# Editing an antibody Fv against a bacterial transcriptional antiterminator

Target, a bacterial transcriptional antiterminator: MDSYRPIACDLHDYLEIACLYRYRLLLELEDGVRFEAEARTTHTRAVRPGGGKEEYLEVAVEGATLLLRLDRLLAITALTEAALFGRIRLREEACSRASGMPSSHLGN

Starting Fv, numbered sequentially along each chain: VH: QVQLVQSGAEVKKPGASVKVSCKAFGYTFTNSSIHWVRQAPGQGLEWVGWIFIFAGLTNYAQKFQGRVTMTRDTSISTAYMELSRLRSDDTAVYYCARFDLVRPITDIWGQGTMVTVSS VL: DIQMTQSPSSVSASVGDRVTIACRASESVGNKLNWYQQRPGKAPQLLIYAATNLGSGVPSRFSGSGSGTDFTLTINSLQPEDFATYYCQQYSASRRTFGGGTKLEIK

The two are predicted to dock like this:
Amino acid sequence: MDSYRPIACDLHDYLEIACLYRYRLLLELEDGVRFEAEARTTHTRAVRPGGGKEEYLEVAVEGATLLLRLDRLLAITALTEAALFGRIRLREEACSRASGMPSSHLGN
Amino acid sequence: QVQLVQSGAEVKKPGASVKVSCKAFGYTFTNSSIHWVRQAPGQGLEWVGWIFIFAGLTNYAQKFQGRVTMTRDTSISTAYMELSRLRSDDTAVYYCARFDLVRPITDIWGQGTMVTVSS
Amino acid sequence: DIQMTQSPSSVSASVGDRVTIACRASESVGNKLNWYQQRPGKAPQLLIYAATNLGSGVPSRFSGSGSGTDFTLTINSLQPEDFATYYCQQYSASRRTFGGGTKLEIK
Repeated sequence: MDSYRPIACDLHDYLEIACLYRYRLLLELEDGVRFEAEARTTHTRAVRPGGGKEEYLEVAVEGATLLLRLDRLLAITALTEAALFGRIRLREEACSRASGMPSSHLGN
Repeated sequence: QVQLVQSGAEVKKPGASVKVSCKAFGYTFTNSSIHWVRQAPGQGLEWVGWIFIFAGLTNYAQKFQGRVTMTRDTSISTAYMELSRLRSDDTAVYYCARFDLVRPITDIWGQGTMVTVSS
Repeated sequence: DIQMTQSPSSVSASVGDRVTIACRASESVGNKLNWYQQRPGKAPQLLIYAATNLGSGVPSRFSGSGSGTDFTLTINSLQPEDFATYYCQQYSASRRTFGGGTKLEIK
């Protein structure tokens, strides 16, 4: 049984960019799992009525849809030519509730 | 060395089912898709479908929809294709193949499994 | 599903000849087209990927061209090992499809 851990707020910007431009990503998950997929959109689902929520990245693997829990992603790498970012590590501290505004973050 | 090894030849009656196995060696099985391609005697290649090993996600050619099931067992690095309600025109060599998802420039093909469907 | 039409279905040629094989898709596949070579009794092997790029270890006498719906495989200066059957395959759609094949025979 695994509990969901939210990713840092500023890392959501990279996922939004990837989904907006339909980037081809190399996705790195736990236990050496890695594969390429096309970013599509993000989803939020309630765990139960009145409870916490889980966030997912919707991707296409060779055209078929797959939902990935964001807290299972260790890193994403944009493989699309002229992409706005390279490899971004996602496994960090949980997103703070103190901030208001999302920020644009361009990293290595 | 990287290779795919398939189960042996099978002879079946019309109406039966067949399950062909494809065992992977020498690479990280969960990072790949396994595709199934068949070839009837003297005929061309026909794509049957694929399974993405990590998620168990499948996609099948339209003509096989409802008759084919692709599965895997990651504990033994083995993919399976099961074809039901066999007919004589399902007689073919069935190949499994790994297409590289990271860089689609390297293919590994199994040796093929002959499935003969006769009354 | 996207239909792939190859022509010719067979061709006879001599060692040293230049051969051109065509593949047409029923709708655009961009550059997402592979060419495979299959020798008798063997599994197919990747020859060209993404319409124009040589697979690993493939001799430079092979070349691919085209995009969209019309694609061509060219073999310059045929060698004895090139007598085989050639297939195009699109991977633009999630349901891949092969062309009907072109058998290249020694004259």

Every structure and binding outcome here comes from computation, not experiment.

## Step 1

Q: Briefly: what does heavy-chain F52I do to predicted binding?

A: It improves it. In CDR-H2, F52 lies against target F35, V61 and L66, whereas the smaller isoleucine meets target V61 and E62. Heavy-chain F54 now reaches target L66, heavy-chain F99 meets target E62, and heavy-chain L101 forms a backbone-to-backbone hydrogen bond with target E36. Heavy-chain N31 loses its bond to the target G32 backbone. Less bulk may let the neighbouring residues settle closer. This variant becomes the working design.

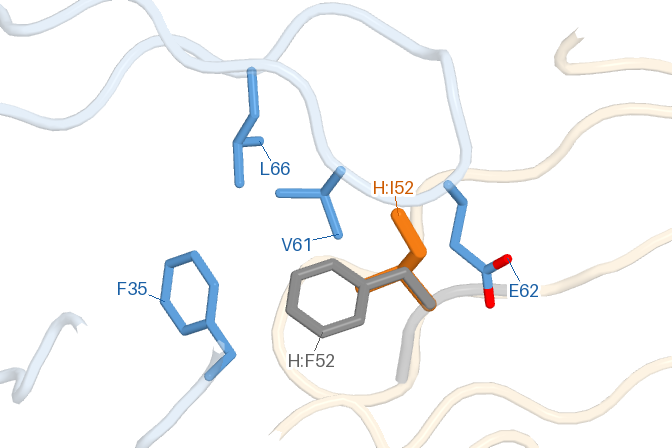
Heavy-chain F52I, with the old side chain gray, the new one orange, and target F35, V61, E62 and L66 blue. Only one of the repeated predictions is pictured each time, with dashes for its possible hydrogen bonds; the text counts only contacts that most of the models share.

## Step 2

Q: Is the target predicted to be bound less tightly after heavy-chain H35N?

A: Yes, less tightly. H35, in CDR-H1, hydrogen-bonds to target E62, an acidic loop residue. Asparagine makes no lasting contact, probably because it is too short to reach. H35 stays.

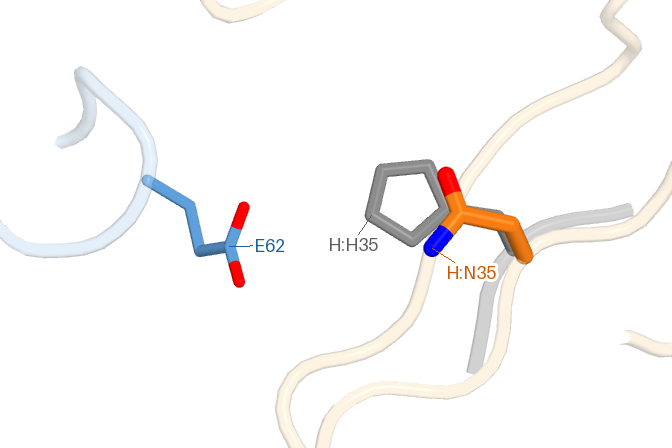
Heavy-chain H35N with target E62.

## Step 3

Q: Assume heavy-chain T30G is introduced. Is binding predicted to drop?

A: No, it is predicted to stay about level. At this CDR-H1 position, threonine and glycine both just graze target V33, so the side chain seems to contribute little. T30 is retained.

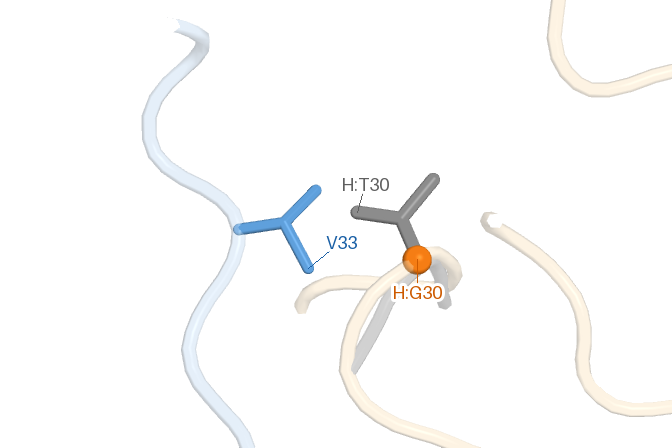
Heavy-chain T30G with target V33.

## Step 4

Q: Does heavy-chain N31K/light-chain R96D weaken the modelled interaction?

A: Yes, severely. Heavy-chain N31 (CDR-H1) rests on target R34 and hydrogen-bonds to its backbone. Light-chain R96 (CDR-L3) holds target E62 through packing, a salt bridge and a backbone hydrogen bond. The variant cannot be placed reliably on the target. Each edit would bring like charges together, a plausible cause, but their effects cannot be separated. Neither is kept.

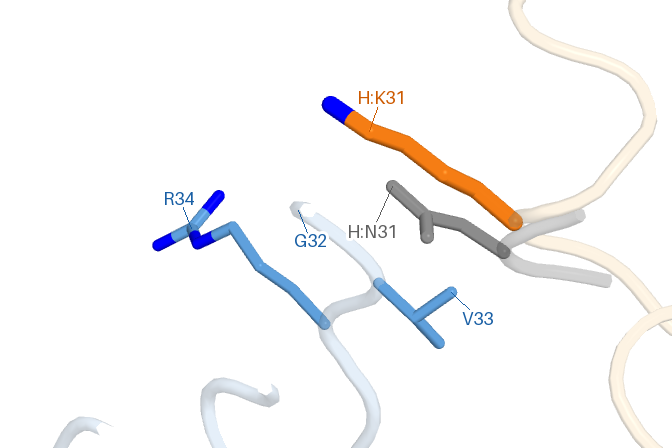
Heavy-chain N31K, overlaid on the earlier pose, with target G32, V33 and R34.

## Step 5

Q: Would heavy-chain T30F strengthen the predicted grip?

A: No, it weakens it greatly. Threonine only brushes target V33, and with phenylalanine no dependable binding arrangement emerges. Since glycine is tolerated, the ring's bulk is a likely problem. T30 stays.

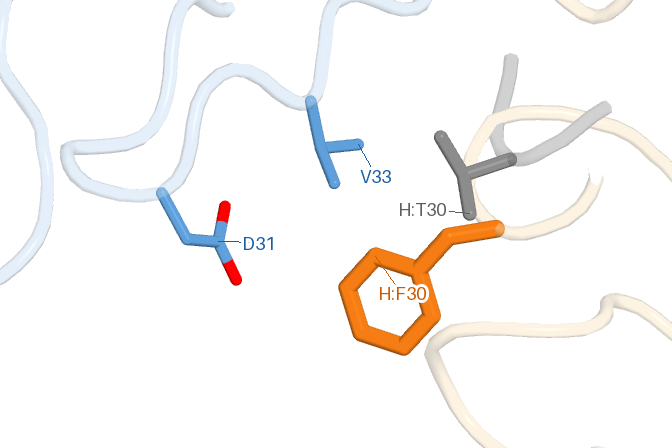
Heavy-chain T30F with target D31 and V33.

## Step 6

Q: Is heavy-chain F99R expected to make the binder stick better?

A: No, predicted binding stays roughly where it was. In CDR-H3, arginine replaces phenylalanine's packing against target E62 with a salt bridge. Heavy-chain S33 and L101 gain packing with target E62 and V61 respectively, but heavy-chain H35 loses its hydrogen bond to that glutamate. The gains and losses may cancel. F99 remains.

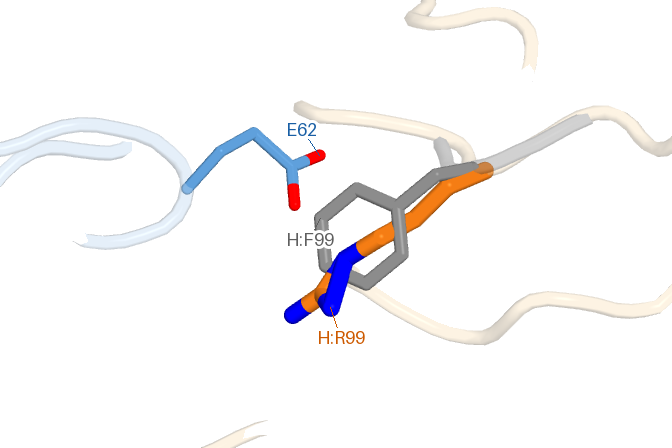
Heavy-chain F99R with target E62.

## Step 7

Q: In short, how does heavy-chain S33T affect computed binding?

A: It impairs it badly. S33, in CDR-H1, hydrogen-bonds to target E62, while the variant has no trustworthy placement. Threonine keeps the hydroxyl, so its extra methyl group may crowd the site. S33 stays.

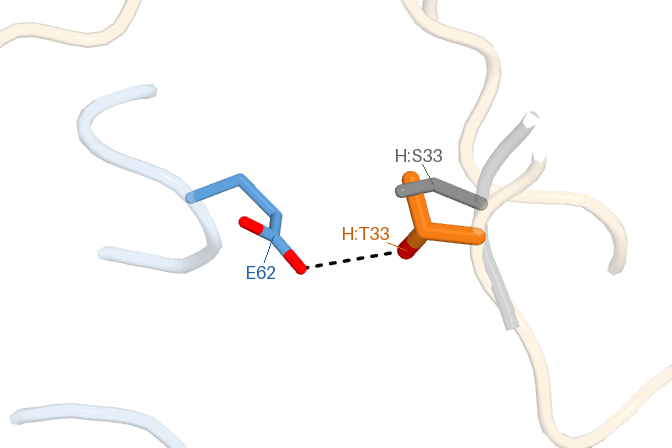
Heavy-chain S33T with target E62.

## Step 8

Q: Is the target predicted to be held less tightly after heavy-chain F54L/light-chain S94R?

A: Yes, far less tightly. Heavy-chain F54 (CDR-H2) covers a hydrophobic patch on the target's strands, formed by L29, V33, F35 and L66. Light-chain S94 (CDR-L3) sits against target G63. How the variant would dock is uncertain. Leucine may cover too little, arginine may be too large, or both. The pair is dropped.

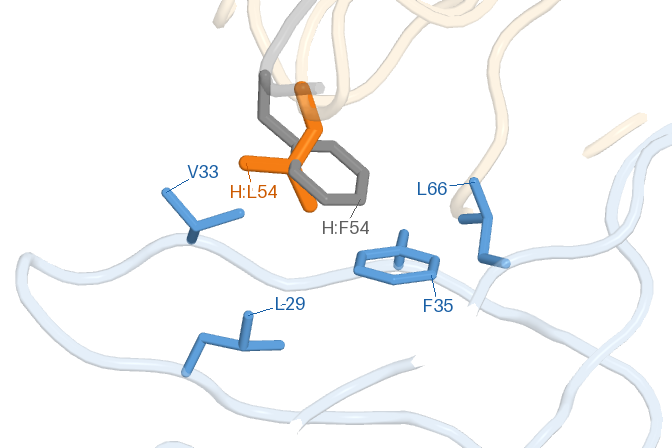
Heavy-chain F54L with target L29, V33, F35 and L66.

## Step 9

Q: Suppose heavy-chain F54L/P104N is introduced. Is binding predicted to drop?

A: Yes, it is predicted to drop. L54 keeps target V33 and F35 but loses target L29 and L66. In CDR-H3, N104 hydrogen-bonds to target E36, where proline had packed. Heavy-chain N31 and L101 gain contacts, while target E62 loses its packing with heavy-chain I52 and its backbone bond to light-chain R96. Poorer coverage of the hydrophobic patch could explain the result, though neither edit is isolated. Both are discarded.

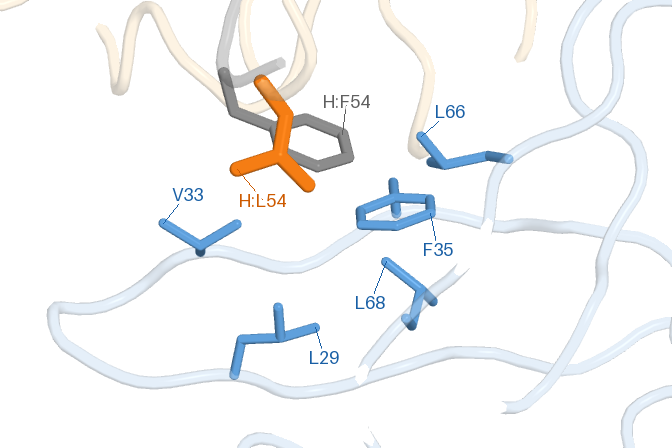
Heavy-chain F54L with target L29, V33, F35, L66 and L68.

## Step 10

Q: Does heavy-chain F54W weaken the predicted interaction?

A: Yes, by a wide margin. Tryptophan keeps target L29, V33 and F35 and trades target L66 for L68, while heavy-chain L57 picks up target L66. These contacts do not explain so large a loss, although the bigger ring may fit awkwardly. F54 stays.

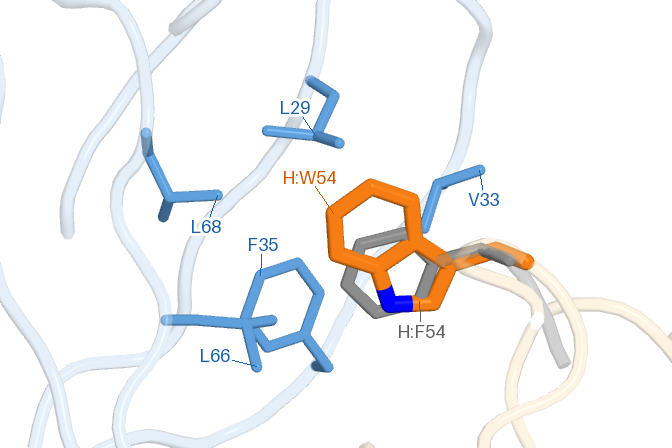
Heavy-chain F54W with target L29, V33, F35, L66 and L68.

## Step 11

Q: Would light-chain S94H strengthen the modelled grip?

A: No, it loosens it sharply. Serine nestles against target G63, whereas histidine only skims target E62, G63 and A64. This turn in the target seems to suit a small partner. The edit is dropped.

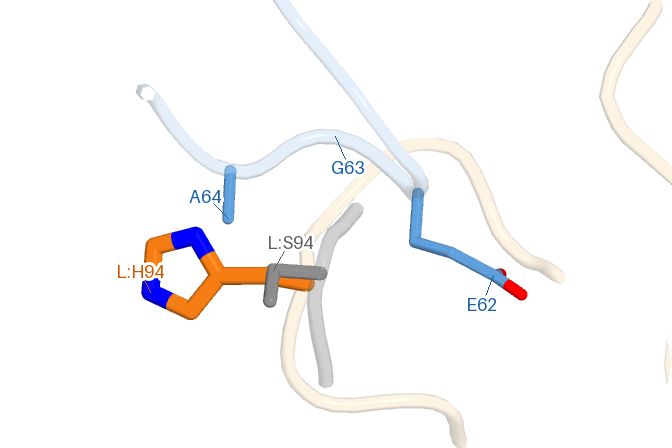
Light-chain S94H with target E62, G63 and A64.

## Step 12

Q: Is the binder predicted to stick better with heavy-chain T30W?

A: No, predicted binding is much worse. Tryptophan presses on target V33, which threonine hardly reaches, but heavy-chain F54 loses target L29. As with phenylalanine here, bulk may disturb the fit beside the hydrophobic patch. T30 remains.

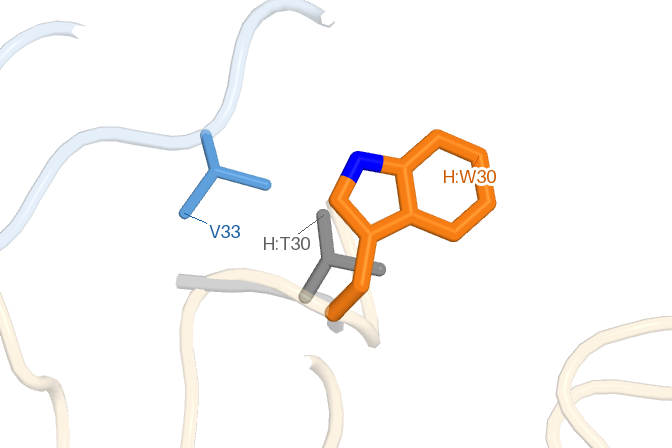
Heavy-chain T30W with target V33.

## Step 13

Q: Briefly: what does heavy-chain I52R/F54Y do to predicted binding?

A: It impairs it greatly. I52 contacts target V61 and E62, and F54 covers the hydrophobic patch. The variant yields no reliable complex. Burying a charge or a hydroxyl on this largely nonpolar surface may be costly, but neither edit can be singled out. Neither is carried forward.

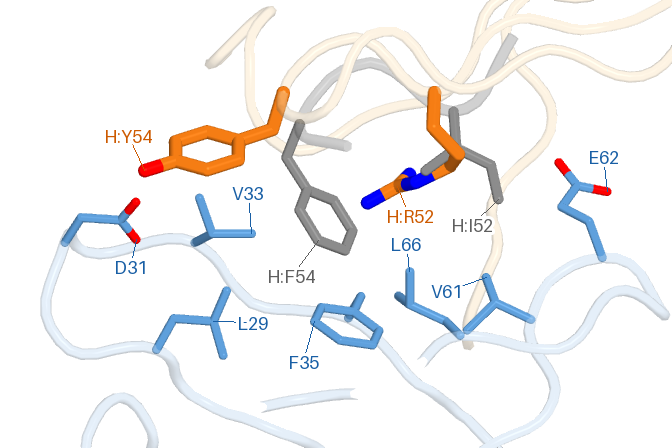
Heavy-chain I52R/F54Y, overlaid on the earlier pose, with target L29, D31, V33, F35, V61, E62 and L66.

## Step 14

Q: Is the target expected to be bound less tightly after light-chain S92L/S94A?

A: No, the prediction is tighter binding. In CDR-L3, position 92 only grazes target G63 before and after, while position 94 shifts its packing from target G63 to A64. A small nonpolar side chain plausibly suits that alanine, though either edit could be responsible. Both join the working design.

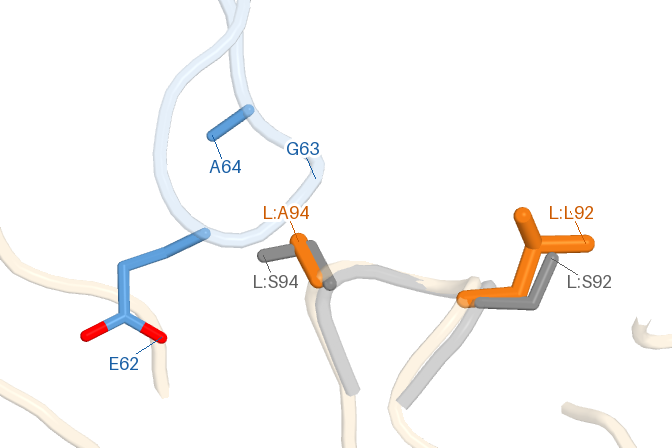
Light-chain S92L/S94A with target E62, G63 and A64.

## Step 15

Q: Assume heavy-chain P104L is made. Is binding predicted to fall?

A: No, it is predicted to rise. Leucine lies against target E36, as proline does, and light-chain A94 gains contact with target G63. Leucine may fit the glutamate's aliphatic stem better, or removing proline may relax CDR-H3. The edit enters the working design.

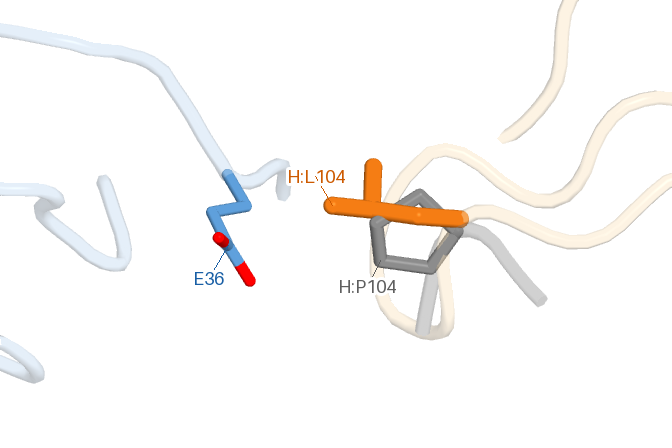
Heavy-chain P104L with target E36.

## Step 16

Q: Does heavy-chain L104I weaken the computed interaction?

A: No, it is essentially unaffected. Both isomers rest on target E36, suggesting that branching matters little here. L104 stays.

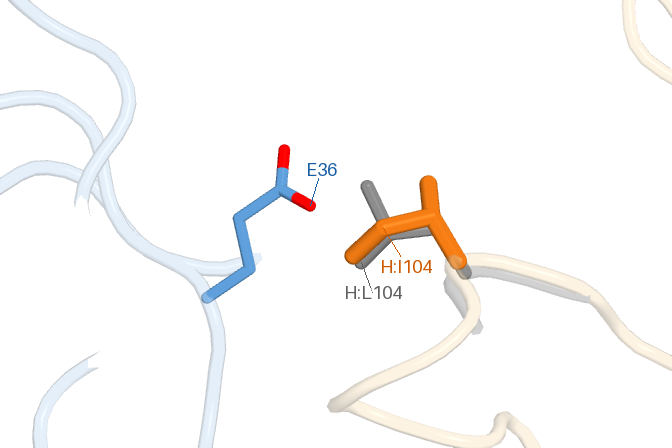
Heavy-chain L104I with target E36.

## Step 17

Q: Would light-chain G30S strengthen the predicted grip?

A: No, it stays about the same. Neither residue at this CDR-L1 position keeps contact with the target, which probably explains the indifference. G30 is retained.

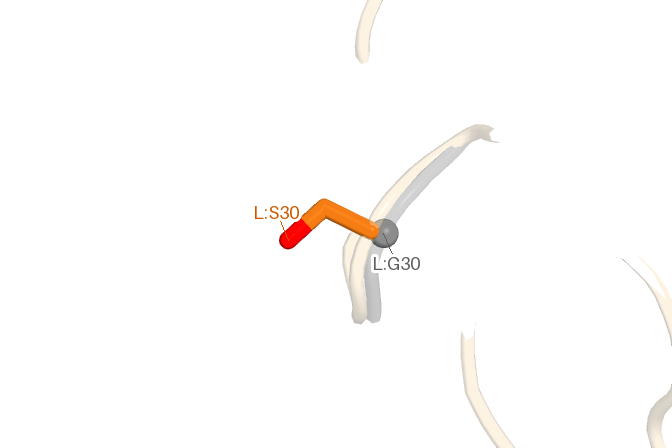
Light-chain G30S, with no target residue near enough to draw.

## Step 18

Q: Is heavy-chain L101Y expected to make the binder stick better?

A: No, predicted binding is far worse. L101, in CDR-H3, touches target F35 and E62 and pairs its backbone with that of target E36. Tyrosine keeps the packing and adds target V61 and a hydrogen bond to target E62. However, the backbone bond disappears, and heavy-chain V102 loses target R34. The larger ring may push the loop off the target strand. L101 stays.

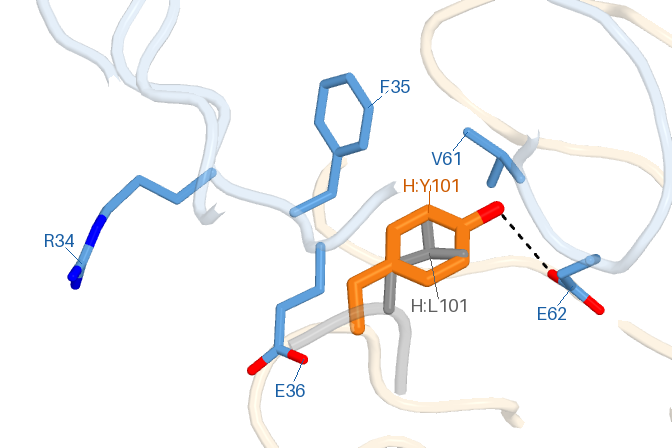
Heavy-chain L101Y with target R34, F35, E36, V61 and E62.

## The resulting design

The best design of the series carries heavy-chain F52I/P104L and light-chain S92L/S94A. Its predicted binding is far better than that of the starting Fv, and its interface is modelled with confidence.

Final sequence: VH: QVQLVQSGAEVKKPGASVKVSCKAFGYTFTNSSIHWVRQAPGQGLEWVGWIIIFAGLTNYAQKFQGRVTMTRDTSISTAYMELSRLRSDDTAVYYCARFDLVRLITDIWGQGTMVTVSS VL: DIQMTQSPSSVSASVGDRVTIACRASESVGNKLNWYQQRPGKAPQLLIYAATNLGSGVPSRFSGSGSGTDFTLTINSLQPEDFATYYCQQYLAARRTFGGGTKLEIK

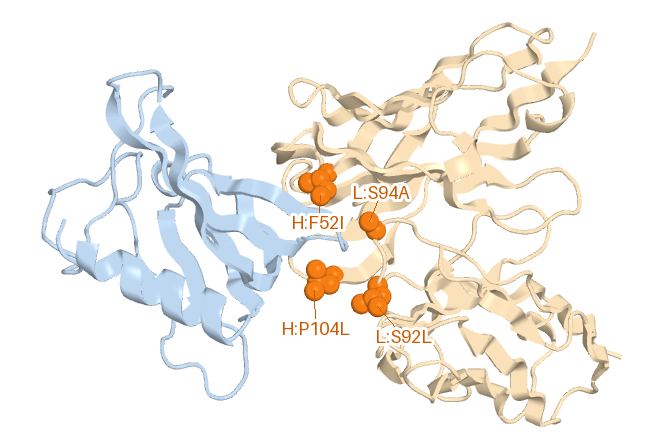
The whole final complex, with the target pale blue, the binder pale orange, and side chains that differ from the start as orange spheres.

## What this target wants from a binder

The predictions favor surrounding target E62 with hydrogen bonds from heavy-chain S33 and H35, a salt bridge from light-chain R96, and aromatic packing from heavy-chain W50 and F99. A second salt bridge, from heavy-chain position 99, brings no clear gain. Beside target G63 and A64, they favor a small residue at light-chain position 94, with alanine doing best when paired with light-chain L92.

On the target's hydrophobic strands, they favor phenylalanine at heavy-chain position 54 and the compact isoleucine at 52. Along target R34 to E36, they favor the backbone hydrogen bonds made by heavy-chain N31 and L101, packing from heavy-chain V102, and leucine or isoleucine at heavy-chain position 104.

The predictions argue against large aromatics at heavy-chain position 30, histidine at light-chain position 94, and the heavy-chain edits S33T, H35N, F54W and L101Y. Paired edits also warn, less directly, against placing like charges beside target R34 or E62 and polar groups on the hydrophobic patch.